Minibinder variants against an Aurantimicrobium carrier domain-containing protein

The binder covers a mostly helical surface of a carrier domain-containing protein from Aurantimicrobium, where aromatic and other nonpolar side chains lie among acidic and a few basic ones.

Target sequence: MSTMFEETFIAHALRDYLRPIAGESEVKWMDLSLSAGEPVDAICMGLGIAEHFSVSLPPLFVEKIEAIEGLREIESQFIQEKLANLPTWWELAS

Starting binder, 66 residues: MVFRNISPARRAFYLLKFRQGAAKTQRRLDALAADPARAGSPAGRRLRRQLESLYAGYLEAIRRLE

Computed backbone of the complex, before any changes:
Amino acid sequence: MSTMFEETFIAHALRDYLRPIAGESEVKWMDLSLSAGEPVDAICMGLGIAEHFSVSLPPLFVEKIEAIEGLREIESQFIQEKLANLPTWWELAS
Amino acid sequence: MVFRNISPARRAFYLLKFRQGAAKTQRRLDALAADPARAGSPAGRRLRRQLESLYAGYLEAIRRLE
């Protein structure tokens, strides 16, 4: 899969971004999926965490997540829904 | 993750993914056990321990969400 390494990088970056905000107990479930070689699952879980804690993501980060290919419909719908529910980057940066 | 107060849709999605992960991990354990040369190697033994740990992790996650 040509994007597996990029998805893994995105998932680790998202986990690291979320860790100081949400805490180790929240991000450990992302670590479970990452250890299992399931970076898309980890990204989905991270977006769920971001939604729960009202965390915005930098625009380039969102762009990378939206560019992920080969998703099943359930994953794509979940990702789109969570991204739409996050606060805008402008709100957090102000 | 805050499992208390998780939305029903999020809970259902996480349960689906953790159950799929557990099933895949079990299949990987079975495939490793079916290859004695690989299973007996140092790398194979390390992989088996990692897969067993993942399986236990998935089961714990499912237990917390059910």

The binder meets this surface with its N-terminal loop and its first and third helices. All structures and binding outcomes here come from computation, and none has been measured.

1. V2A and K17V alter binder Val2, a loop residue against target Glu26 and His52, and Lys17 in helix 1, salt-bridged to target Asp41 and Glu75. Predicted binding is far weaker, and the start remains the running best. The variant cannot be placed reliably; losing the salt bridges is a plausible cause, though neither replacement is tested alone.

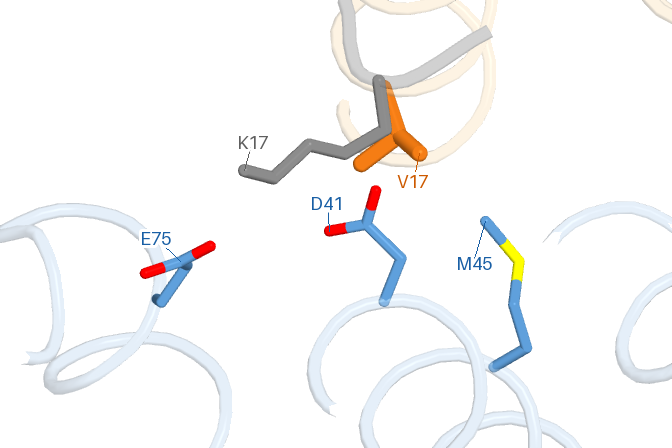
K17V, with the old side chain gray, the new one orange, and target Asp41, Met45 and Glu75 blue. These views use one predicted model apiece and draw its polar contacts as dashes; the text goes by what most predictions agree on, which may be fewer bonds.

2. V2K puts a charge where binder Val2 meets target Glu26 and His52. Predicted affinity is about the same, and valine stays. Lys2 finds no lasting partner, while binder Phe13 gains target Glu75, so the valine's contacts seem dispensable in this design.

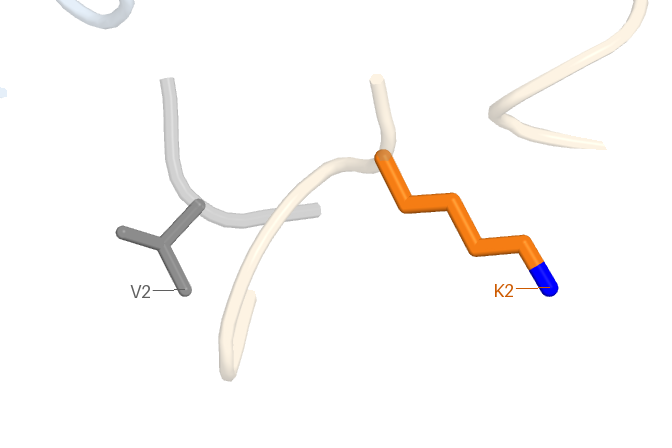
V2K, with the old binder overlaid on the new pose and no target residue near enough to draw.

3. R4D changes a binder loop arginine with no stable contact, and L54I a helix 3 leucine resting on target Ser35 and Ala36. The pair is predicted to bind better and becomes the running best. Ile54 keeps those partners, Asp4 grazes target His52, and binder Val2 gains target Ile49. A better-seated loop may contribute, but the credit cannot be divided.

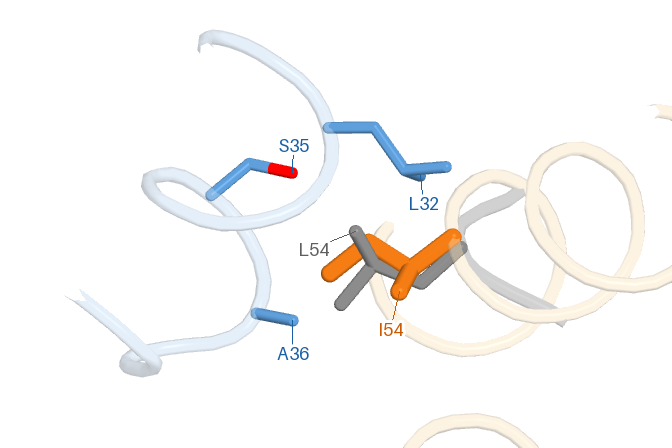
L54I beside target Leu32, Ser35 and Ala36.

4. M1R and E60S replace binder Met1, whose backbone hydrogen-bonds to target Glu26, and Glu60 in helix 3, which brushes target Trp29. Together they are predicted to weaken binding and are dropped. Neither new residue holds a contact, and binder Val2 loses target Glu26 and Ile49, suggesting a displaced loop.

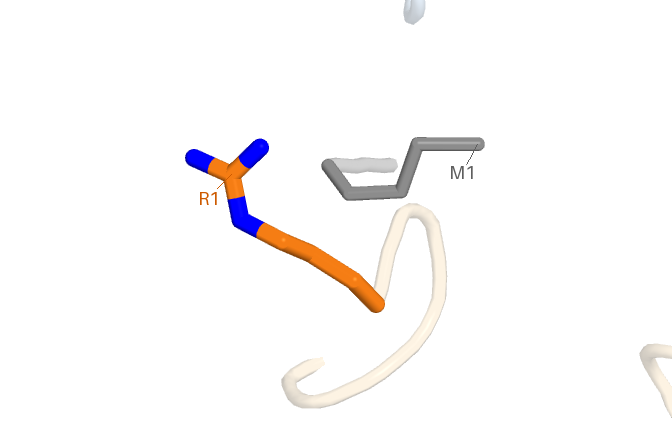
M1R, with the old binder overlaid on the new pose and no target residue within drawing range.

5. F18N replaces binder Phe18, which lies against target Met45 from helix 1, while I54L restores leucine over target Ser35 and Ala36. This variant is predicted to bind far worse and is set aside. No dependable bound structure emerges. Polar asparagine probably suits the methionine poorly, although the reversion may also matter.

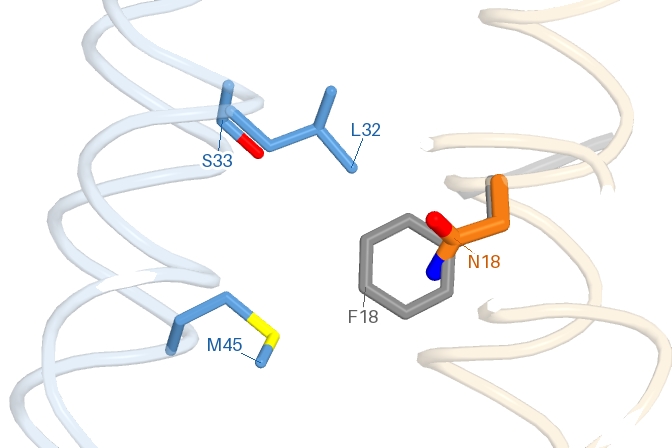
F18N, overlaid on the earlier design's pose, with target Leu32, Ser33 and Met45.

6. M1S changes the binder residue whose backbone bonds to target Glu26, and Q50K a helix 3 glutamine skimming target Ser35. Predicted affinity is higher, and both are carried forward. The Ser1 backbone hydrogen-bonds to target His52, binder Tyr14 gains target Phe78, and Lys50 stays peripheral. The rearranged terminus may explain the gain, but its effect is not isolated.

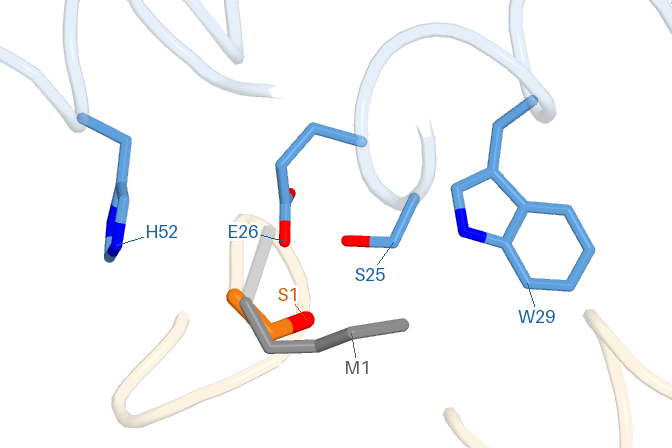
M1S among target Ser25, Glu26, Trp29 and His52.

7. Y58Q removes a ring in binder helix 3 that covers target Leu32 and Ala36. Predicted binding hardly changes, so tyrosine stays. Gln58 retains Leu32, and binder Val2 and Tyr14 gain target Met45 and Cys44, respectively. The ring appears unnecessary.

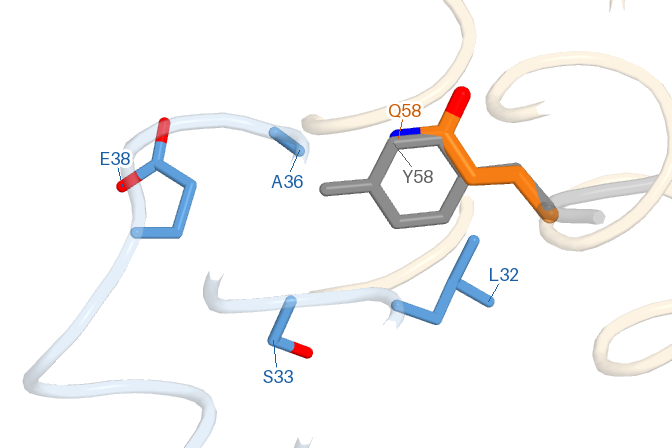
Y58Q with target Leu32, Ser33, Ala36 and Glu38.

8. K17F and K50L exchange binder lysines for nonpolar residues, the first paired with target Asp41 and Glu75, the second just reaching target Ser35. The variant is far inferior by the score and is not kept. Its placement is uncertain, but phenylalanine cannot balance those acids, making position 17 the likelier cause.

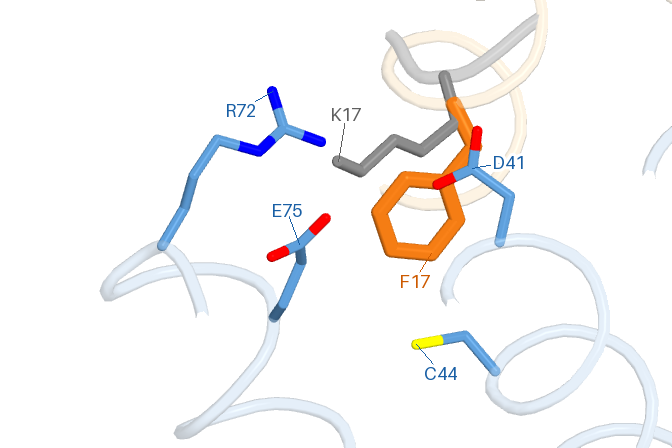
K17F near target Asp41, Cys44, Arg72 and Glu75.

9. G57L adds a side chain where binder helix 3 lightly touches target Trp29 and Leu32. Predicted affinity is essentially unchanged, and glycine remains. Leu57 settles against Leu32, so there seems to be room here but little reward for filling it.

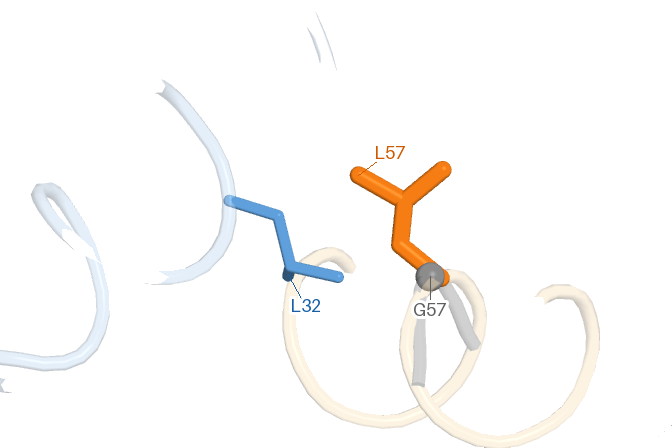
G57L next to target Leu32.

10. R10E reverses the charge of binder Arg10 in helix 1, which now salt-bridges target Glu51 and leans on target Phe78. The replacement is predicted to strengthen binding and joins the running best. Glu10 keeps Phe78 and forms a salt bridge with target Lys82, a pairing that apparently outweighs repulsion from nearby Glu51.

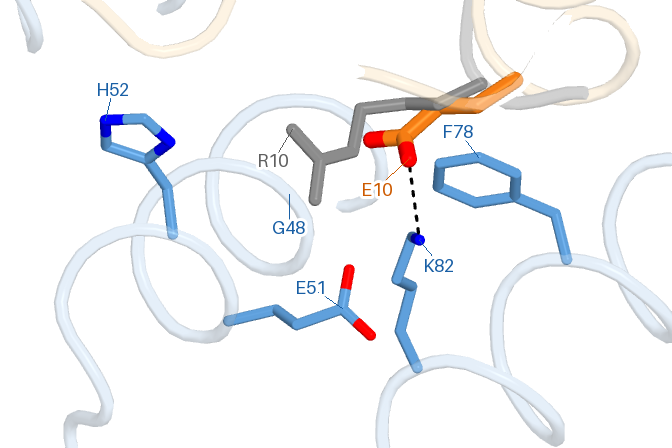
R10E with target Gly48, Glu51, His52, Phe78 and Lys82.

11. I54V shortens binder Ile54 over target Ser35 and Ala36. The variant is predicted to bind about equally well, and isoleucine is retained. Valine reaches the same residues, suggesting that the extra carbon adds little.

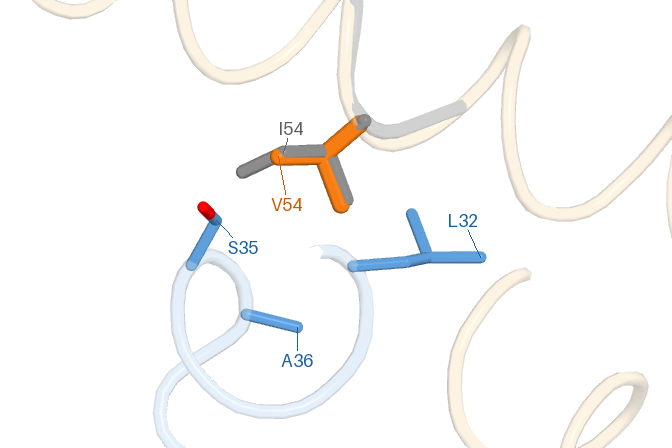
I54V against target Leu32, Ser35 and Ala36.

12. K50T replaces binder Lys50, in glancing contact with target Ser35. By the score the variant is level with the running best, which stands. Thr50 has no persistent contact, so this position probably contributes little.

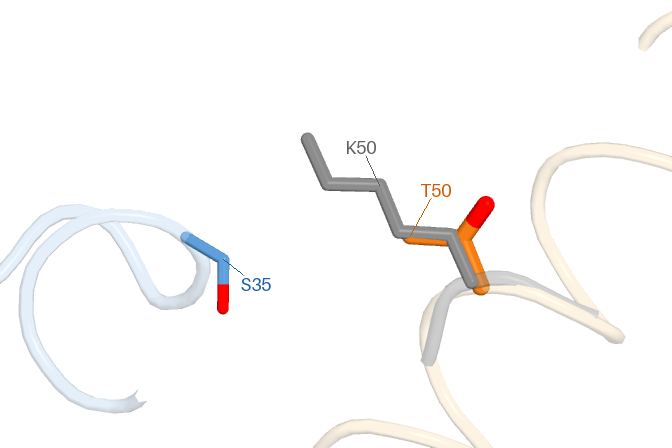
K50T near target Ser35.

13. I54V, again over target Ser35 and Ala36, accompanies R64V, which removes a binder helix 3 arginine lying on target Trp29 near Lys28. Predicted binding is much the same, and neither is adopted. Val54 keeps its partners while Val64 disengages; relief from Lys28's like charge may offset the lost packing.

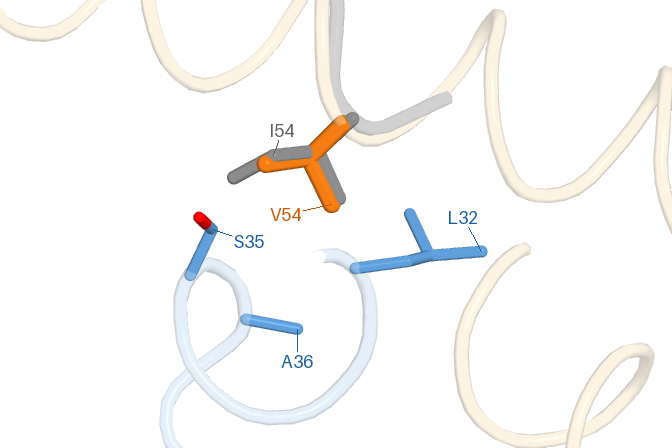
I54V with target Leu32, Ser35 and Ala36.

14. K17W and I54N replace the binder's lysine at target Asp41 and Glu75 and its isoleucine at target Ser35 and Ala36. Predicted affinity is much lower, and both are discarded. Trp17 lies against target Cys44 and Phe78, and binder Phe13 loses Cys44. Asn54 keeps its partners, adds target Leu32 and hydrogen-bonds to Ser35. The new contacts probably cannot repay the lost salt bridges, though asparagine may carry its own cost.

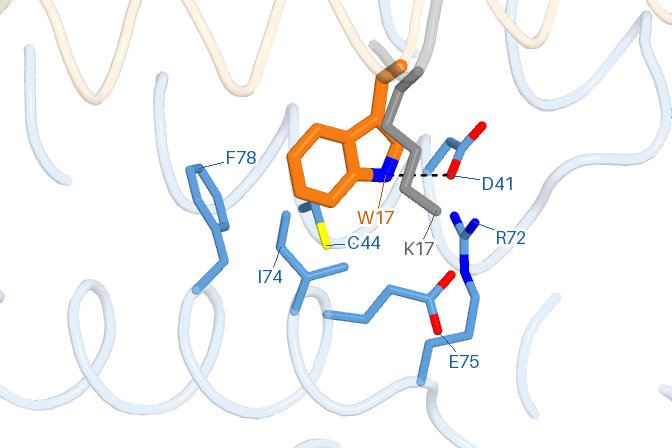
K17W among target Asp41, Cys44, Arg72, Ile74, Glu75 and Phe78.

15. V2S changes binder Val2, now nestled against target Met45, Gly48 and Ile49, and G57I changes the glycine near target Trp29 and Leu32. The pair is predicted to bind worse and is left behind. Ser2 keeps a backbone bond to target Glu26 and adds hydrogen bonding there, binder Ser1 loses its bond to target His52, and Ile57 meets Leu32. Lost nonpolar packing may matter, since the tolerated V2K came before Val2 held this patch, but Ile57 could share responsibility.

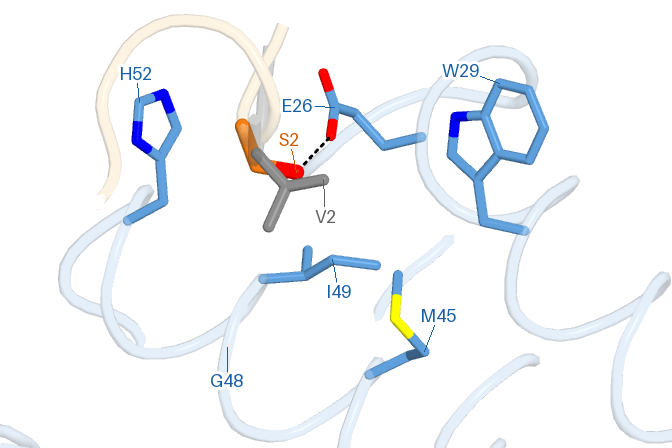
V2S with target Glu26, Trp29, Met45, Gly48, Ile49 and His52.

16. F13V and F18V shrink binder Phe13, which contacts target Cys44, Ile74, Glu75 and Phe78, and Phe18, which contacts target Met45. Predicted binding is weaker, so the rings stay. Val13 reaches only Ile74 and Phe78, and Val18 loses its hold. Valine seems too short at one or both positions.

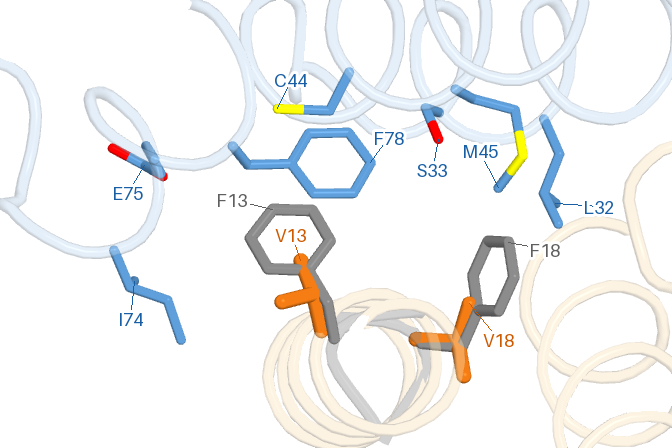
F13V and F18V with target Leu32, Ser33, Cys44, Met45, Ile74, Glu75 and Phe78.

The best design overall is variant 10, which carries M1S, R4D, R10E, Q50K and L54I. It is predicted to bind far better than the start, with a confidently modelled interface.

Final binder: SVFDNISPAERAFYLLKFRQGAAKTQRRLDALAADPARAGSPAGRRLRRKLESIYAGYLEAIRRLE

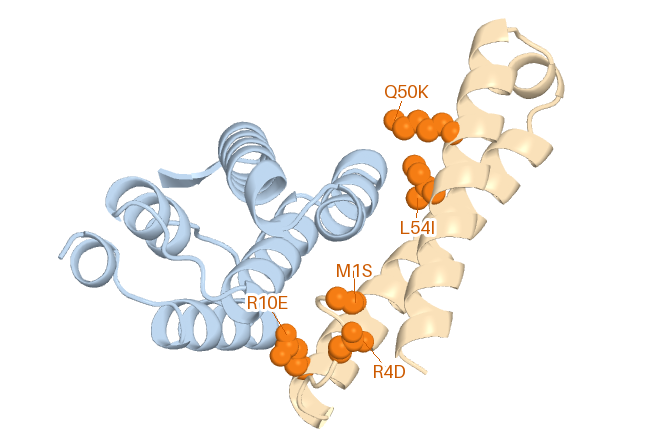
The final complex, with the target pale blue, the binder pale orange and side chains that differ from the start as orange spheres.

The predictions favor a binder whose first helix combines matched charges with aromatic packing. Lys17 pairs with target Asp41 and Glu75, and Glu10 with target Lys82, the only gain traced to a single replacement. Phe13 and Phe18 cover the nonpolar surface around target Cys44, Met45, Ile74 and Phe78. Binder Phe3, Tyr14, Lys24 and Ala61 also contact the target but are untested.

In the binder's loop, the favored combination is Ser1, Val2 and Asp4, with valine against target Met45, Gly48 and Ile49. On helix 3, isoleucine or valine at 54 suits target Ser35 and Ala36, while positions 50, 57, 58 and 64 tolerate some change. The predictions argue against a nonpolar residue at 17 or smaller side chains in place of the phenylalanines at 13 and 18, and less firmly against arginine at 1 or serine at 2, although each warning rests on paired replacements.